Scientist: The target is a phage tail assembly protein from an unclassified Brevundimonas, possibly just one domain: MTDKTPTAVAVASSNITVVKDSDGRELHIKKLNTLEGAKLTRACGDAASNQPYMIYATLAASVRQIDDTPMQFPKSVDQVESLIGRLDDAGMEAVARWAESLAPQNQDDVWSAAKN

The starting design is a 93-residue minibinder: SDFEGVDPDEMSDAEFRELLDEARALLQELLRTTSSALDRVMFRQRGLDVTSIARRGAAAGSDAERRQAKRELVQAYREAKANQREQERRQNQ

Modelled complex:
Amino acid sequence: MTDKTPTAVAVASSNITVVKDSDGRELHIKKLNTLEGAKLTRACGDAASNQPYMIYATLAASVRQIDDTPMQFPKSVDQVESLIGRLDDAGMEAVARWAESLAPQNQDDVWSAAKN
Amino acid sequence: SDFEGVDPDEMSDAEFRELLDEARALLQELLRTTSSALDRVMFRQRGLDVTSIARRGAAAGSDAERRQAKRELVQAYREAKANQREQERRQNQ
Repeated sequence: MTDKTPTAVAVASSNITVVKDSDGRELHIKKLNTLEGAKLTRACGDAASNQPYMIYATLAASVRQIDDTPMQFPKSVDQVESLIGRLDDAGMEAVARWAESLAPQNQDDVWSAAKN
Repeated sequence: SDFEGVDPDEMSDAEFRELLDEARALLQELLRTTSSALDRVMFRQRGLDVTSIARRGAAAGSDAERRQAKRELVQAYREAKANQREQERRQNQ
């Protein structure tokens, strides 16, 4: 047991990853938990039935801070799209690369297993 | 062979199997050749979607369910072909 305190343990379990995008900005990225995912789905409203849109929205909402500017968690389609626009191509590519690094699964293996 | 013009409401089960293989091959090629991480994330999800469509088609208990799976597969294939043309256009720019 290497716990420090209940509060410190809760904070320490938050995984923030800092990456640089191709414009040199530092993105502070954290995977959405279940509640954040539900809130994002609600924020997207009717757009949530569009799976590509939800992938863009989830990637964007994972960015919690750009350089020294904390980002508000989006509460509407307009805020989701504002965040995507603020990230631009460079930011969206960087958070997508982060998402790829989290996935140790072999997608080709999943597709191959399904052919059985 | 190009399945973009296929009518899913008239698609045979043999055509469904062929299109499934074509859609998987196209998405695997897109995944391997794109330089964009965002595109790779999207293509991986499309591959999982095609797998889900295949499973629902195989498990379908009604003609309506089979036709729905065929419609979804044709749509997924058309989207993958559109992505292929966009990727080729970017590489030629």

Where do they meet?

Colleague: The binder's second helix lies against target helices bearing Gln51 to Tyr56 and Glu93 to Glu100, while its first helix reaches the target's Trp111 and Lys115. These structures, and every effect on binding, come from computation rather than experiment.

Scientist: Take binder arginine 24 to tyrosine and phenylalanine 43 to leucine. Arg24 sits near the target's Lys115; Phe43 has no lasting contact. Gain, loss, or wash?

Colleague: A predicted gain, so this mutant becomes the template, the best design so far. Tyr24 hydrogen-bonds to target Asp108 and packs against Trp111, while Leu43 stays off the interface. Trading charge repulsion for ring packing probably helps, though the substitutions aren't separated.

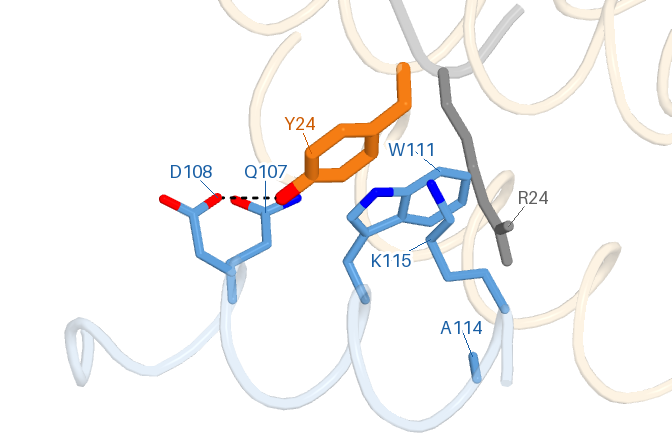
Arginine 24 to tyrosine near Asp108, Trp111 and Lys115, with the old side chain gray, the new one orange and target residues blue. Only one of the repeated predictions is pictured each time, with dashes for its possible hydrogen bonds; some don't hold up in repeat predictions, and the text doesn't count them.

Scientist: How about valine 41 to methionine and methionine 42 to alanine? Val41 touches target Ala96; Met42 covers Pro52, Ile55 and Tyr56. Tighter or looser?

Colleague: Much looser, by prediction. Met41 adds target Leu59 and Ala99, but Ala42 only grazes Ile55. Uncovering that hydrophobic patch likely costs more than the added reach repays.

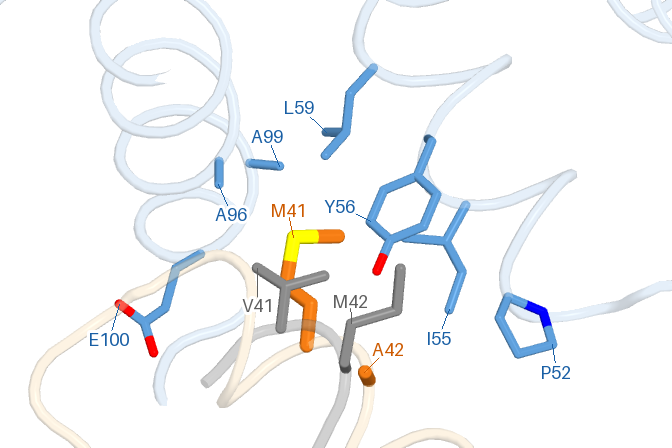
Valine 41 to methionine and methionine 42 to alanine, with target Pro52, Ile55, Tyr56, Leu59 and Ala96.

Scientist: Binder Leu38 touches target Tyr56 and Ala96, its backbone bonding to Glu93; binder Gln45 meets Gln51 and Ile55. Would leucine 38 to asparagine with glutamine 45 to glutamate improve things?

Colleague: Probably not; it looks far worse. Asn38 bonds to the target's Met92 backbone but loses Tyr56 and Glu93, and Glu45 loses Gln51. Putting an amide and a charge against largely nonpolar surfaces may be the cost.

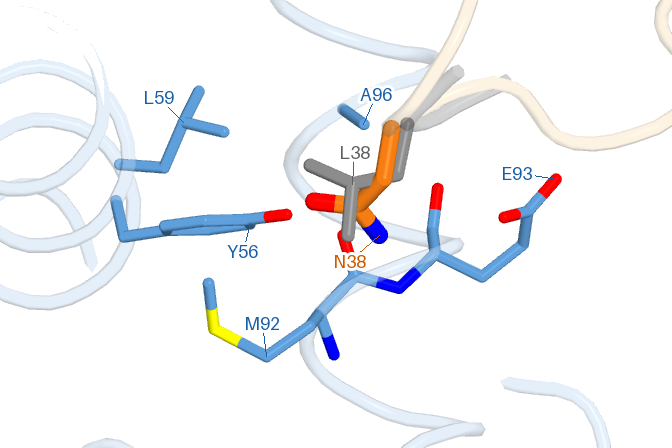
Leucine 38 to asparagine, with target Tyr56, Met92, Glu93 and Ala96.

Scientist: A quick check on leucine 31 to lysine and methionine 42 to phenylalanine. Leu31 has no regular partner; Met42 covers target Pro52, Ile55 and Tyr56. Gain, loss, or wash?

Colleague: A computed gain, and the template now takes both. Lys31 hydrogen-bonds to target Gln107, Phe42 covers the same patch, and binder Arg44 gains Ala103 and the Pro104 backbone. The new bond, the more rigid side chain, or both could be responsible.

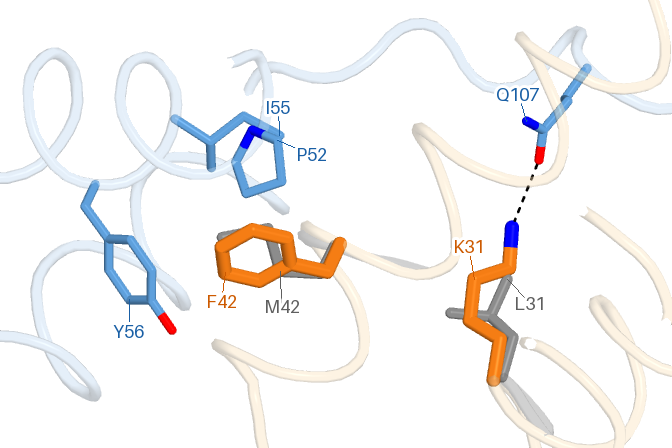
Methionine 42 to phenylalanine and leucine 31 to lysine, with target Pro52, Ile55, Tyr56 and Gln107.

Scientist: Is leucine 38 to valine with glycine 47 to alanine tighter or looser? Leu38 now contacts target Glu93 and Ala96; Gly47 skims Gln107.

Colleague: Neither; predicted affinity roughly matches the template, which stays. Val38 keeps both partners and adds target Met92, while Ala47 remains peripheral. A smaller hydrophobic side chain seems sufficient at 38.

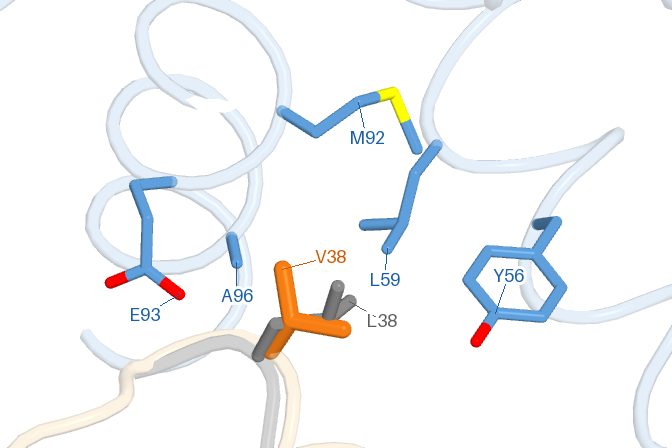
Leucine 38 to valine, with target Met92, Glu93 and Ala96.

Scientist: Would aspartate 21 to glutamate and alanine 37 to valine help? Asp21 forms a salt bridge with target Lys115. Ala37 rests on Ala96 and Arg97, its backbone bonding to Glu93.

Colleague: Probably not; the prediction is far worse. Glu21 keeps the bridge, but binder residues 36, 37 and 38 all lose their hydrogen bonds to target Glu93. Branched valine may crowd the start of the second helix.

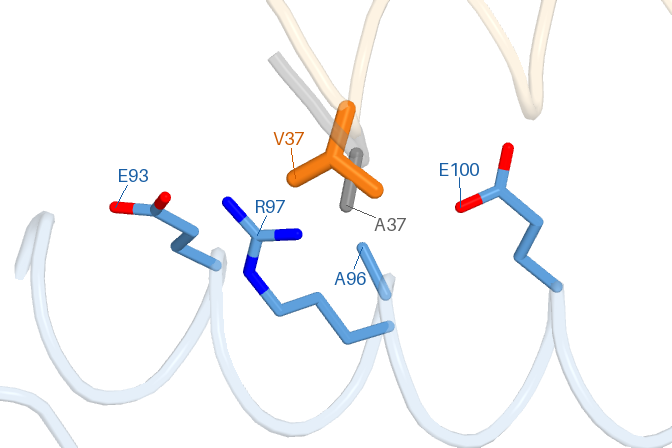
Alanine 37 to valine, with target Glu93, Ala96 and Arg97.

Scientist: Consider tyrosine 24 to arginine and phenylalanine 42 to tyrosine. Tyr24 holds target Asp108 and Trp111; Phe42 covers Pro52, Ile55 and Tyr56. Gain, loss, or wash?

Colleague: A large predicted loss. Arg24 keeps Trp111 but misses Asp108, and Tyr42 loses Tyr56. The missing bond could matter, as could a hydroxyl on that hydrophobic patch.

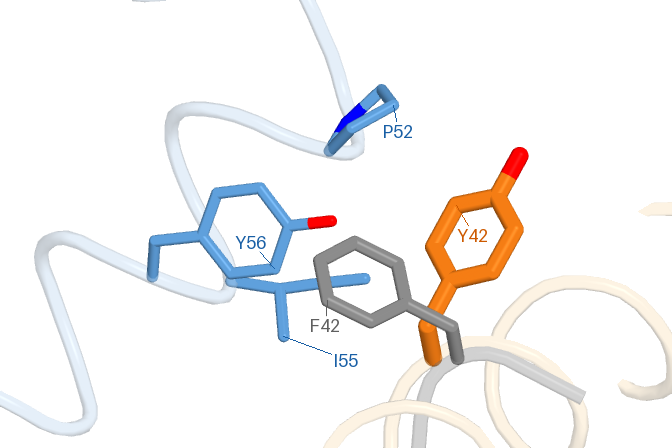
Phenylalanine 42 to tyrosine, with target Pro52, Ile55 and Tyr56.

Scientist: And tyrosine 24 to phenylalanine with glutamine 45 to tyrosine? The originals touch target Asp108 and Trp111, and Gln51 and Ile55, respectively. Tighter or looser?

Colleague: Looser, as modelled. Phe24 still lies against Trp111 but has no hydroxyl for Asp108, and Tyr45 retains only Ile55. Ring packing alone may not suffice at 24, though the change at 45 clouds that reading.

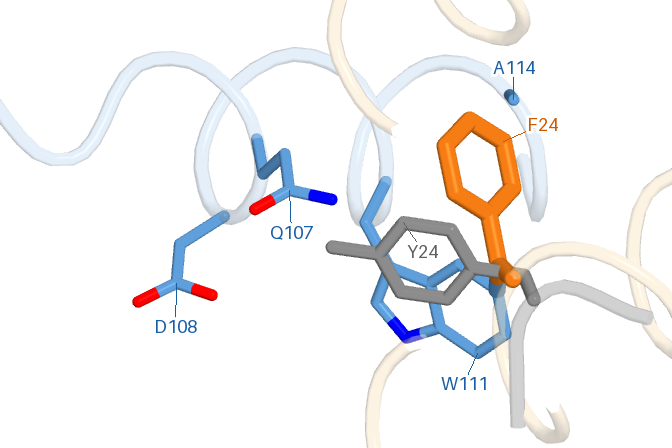
Tyrosine 24 to phenylalanine, with target Asp108 and Trp111.

Scientist: Would aspartate 21 to arginine and aspartate 39 to isoleucine make a better binder? Asp21 pairs with target Lys115; Asp39 has no persistent contact.

Colleague: Probably not; it looks worse. Neither new residue settles against the target. Reversing the charge at 21 removes the salt bridge, the likeliest explanation.

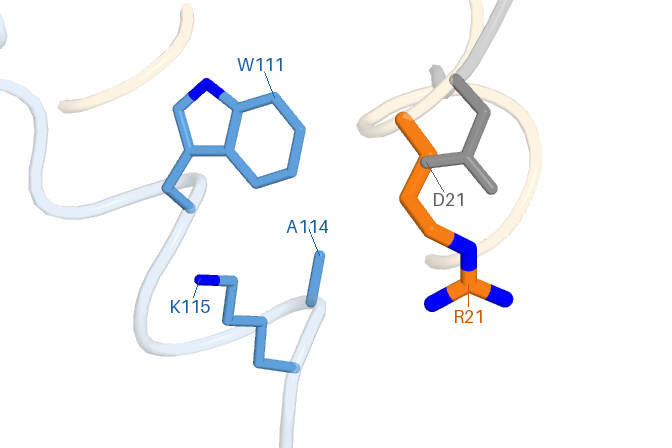
Aspartate 21 to arginine, with target Trp111, Ala114 and Lys115.

Scientist: Take alanine 37 to tyrosine and arginine 44 to serine. Ala37 meets target Glu93, Ala96 and Arg97; Arg44 touches Ala103 and bonds to Pro104 and Gln107. Gain, loss, or wash?

Colleague: A heavy computed loss. Tyr37 adds target Glu100, but Ser44 keeps only the backbone bond to Gln107. Serine is presumably too short to reach the target's loop, and bulk at 37 may hurt too.

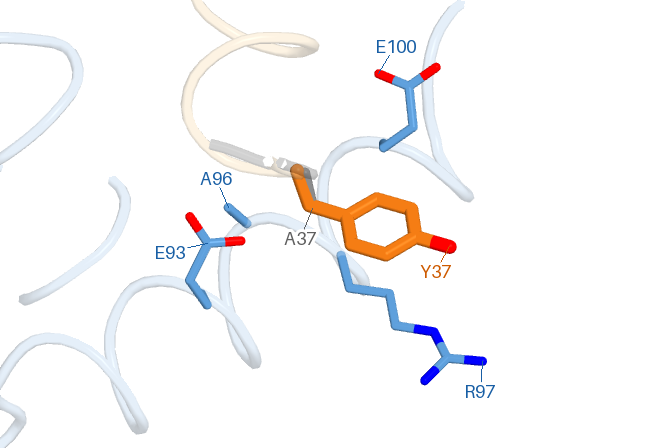
Alanine 37 to tyrosine, with target Glu93, Ala96, Arg97 and Glu100.

Scientist: What of arginine 46 to isoleucine and alanine 54 to histidine? Arg46 hydrogen-bonds to target Gln51, and Ala54 touches Ala114. Tighter or looser?

Colleague: Predicted to be looser. Ile46 loses contact, while His54 bonds to the Ala114 backbone and meets Lys115. Binder Asp21 and Tyr24 lose their polar links, so histidine may disturb the first helix's fit.

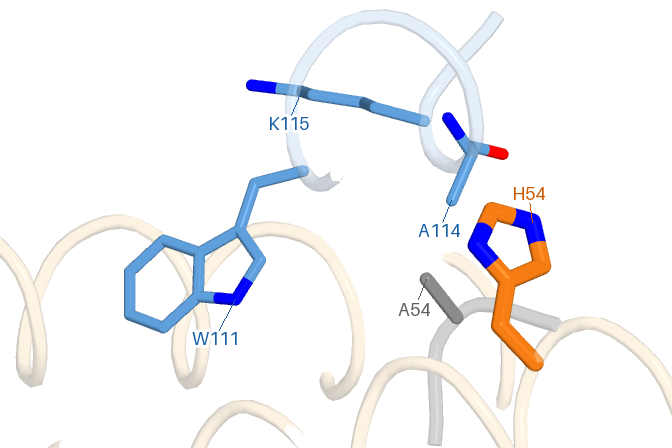
Alanine 54 to histidine, with target Trp111, Ala114 and Lys115.

Scientist: Would tyrosine 24 to glutamine with leucine 48 to tyrosine be an improvement? Tyr24 engages target Asp108 and Trp111; Leu48 leans on Gln107.

Colleague: Probably not; it comes out worse. Both keep their packing partners, but the Asp108 bond disappears, as do the bonds from binder Lys31 and Arg44 to Gln107. Glutamine may lack tyrosine's reach, or Tyr48 may crowd Gln107.

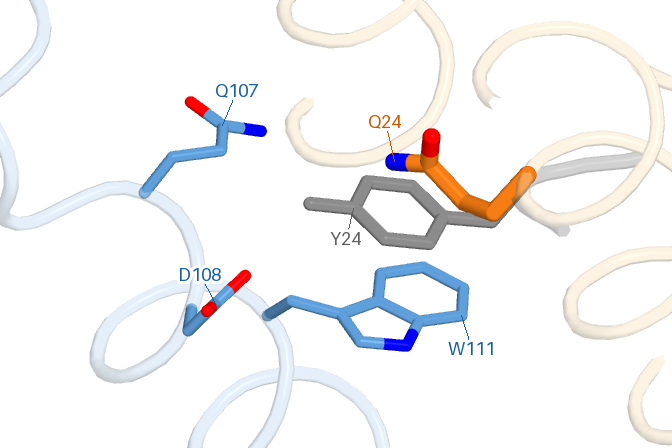
Tyrosine 24 to glutamine, with target Gln107, Asp108 and Trp111.

Scientist: Now serine 36 to aspartate and leucine 38 to isoleucine. Ser36, in a loop, hydrogen-bonds to target Glu93, as does the backbone of Leu38, which also touches Ala96. Gain, loss, or wash?

Colleague: A predicted loss. Ile38 meets target Met92 and Ala96, but both Glu93 bonds vanish, and Asp36 puts a negative charge beside that glutamate. Since valine is tolerated at 38, repulsion is the stronger suspect.

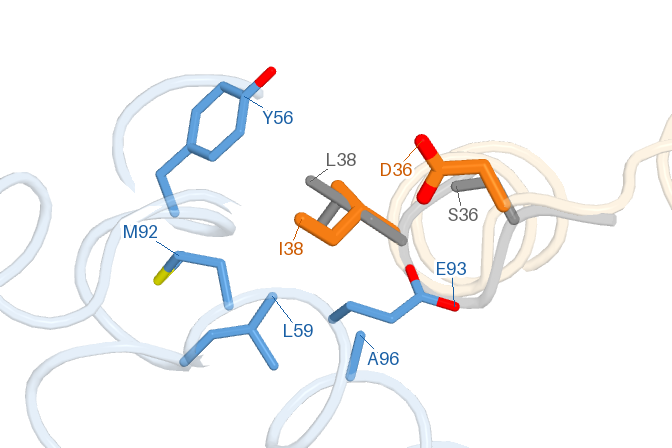
Leucine 38 to isoleucine and serine 36 to aspartate, with target Met92, Glu93 and Ala96.

Scientist: Is alanine 37 to glutamine with glycine 47 to asparagine tighter or looser? Ala37 contacts target Glu93, Ala96 and Arg97; Gly47 brushes Gln107.

Colleague: Looser, in the prediction. Both keep those contacts, which leaves the result poorly explained. Nearby, the salt bridge to target Glu100 passes from binder Arg40 to Arg44, which releases Pro104, so extra bulk may shift the helix.

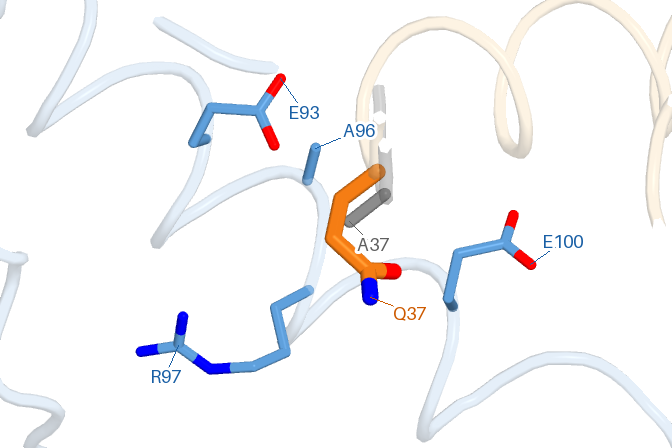
Alanine 37 to glutamine, with target Glu93, Ala96, Arg97 and Glu100.

Scientist: Would glutamine 28 to proline and glycine 47 to alanine help? Both originals only graze target Gln107, and Gln28 also grazes Asp108.

Colleague: Probably not; it looks much worse. Both new residues touch target Trp111, but binder Asp21 loses its salt bridge and Tyr24 its hydrogen bond. Ala47 appears harmless in the mutant with Val38, so proline distorting the first helix is the likelier cause.

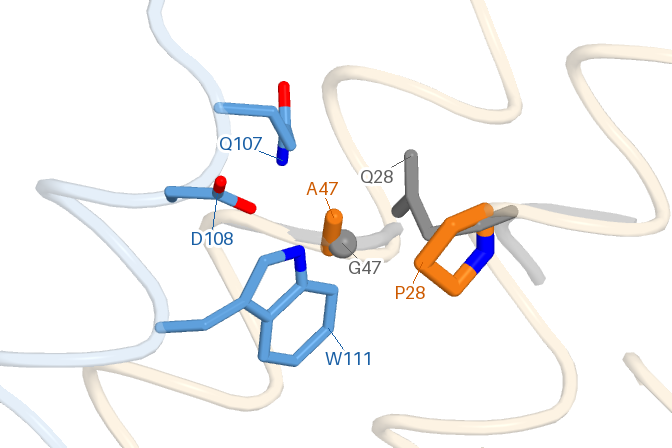
Glutamine 28 to proline and glycine 47 to alanine, with target Gln107, Asp108 and Trp111.

Scientist: Check glycine 47 to serine and arginine 55 to lysine. Gly47 skims target Gln107; Arg55 rests against Ala114. Gain, loss, or wash?

Colleague: A computed wash, so the template stands. Both keep their contacts, although binder Asp49 loses its bond to target Gln51. Lysine's hydrocarbon stem can apparently stand in for arginine's.

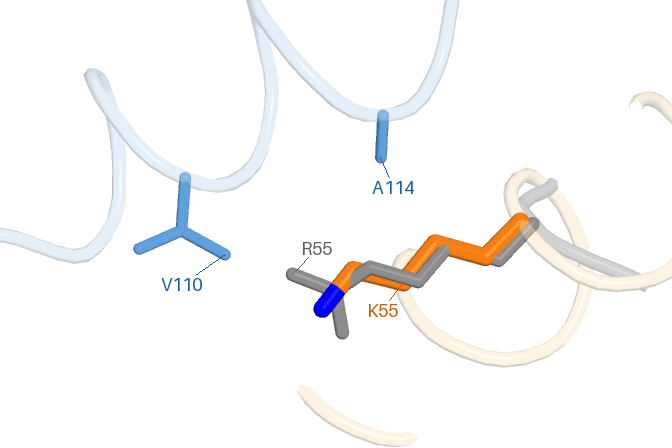
Arginine 55 to lysine, with target Val110 and Ala114.

Scientist: Which design comes out best overall?

Colleague: The template carrying Tyr24, Lys31, Phe42 and Leu43. It is predicted to bind far better than the start, with a confidently modelled interface: SDFEGVDPDEMSDAEFRELLDEAYALLQELKRTTSSALDRVFLRQRGLDVTSIARRGAAAGSDAERRQAKRELVQAYREAKANQREQERRQNQ

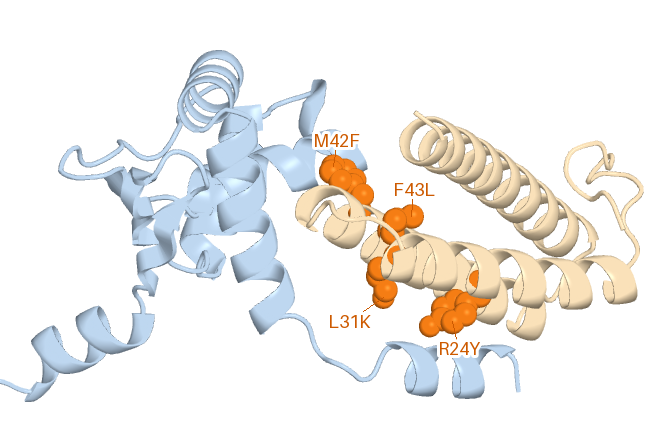
The whole final complex, target pale blue and binder pale orange, with side chains that differ from the start as orange spheres.

Scientist: So what does this target want?

Colleague: With the caution that every substitution comes paired, the predictions favor a large nonpolar side chain at binder position 42, such as phenylalanine, over target Pro52, Ile55 and Tyr56. They favor tyrosine at 24 for both Trp111 and Asp108, and an acid at 21 for Lys115. Around target Glu93 and Ala96, they favor serine at 36, little alanine at 37, and leucine or valine at 38.

The best design also uses Arg40 for target Glu100, Arg44 for the loop at Ala103 and Pro104, Lys31 for Gln107, and Gln45, Arg46 and Asp49 for Gln51. Position 47 seems to accept small residues, and 55 lysine or arginine.

The predictions argue against like charges facing target Glu93 or Lys115, and against bulk at binder 37 or 54, shortened side chains at 42 or 44, and proline in the first helix. New contacts rarely seem worth it when they cost existing hydrogen bonds.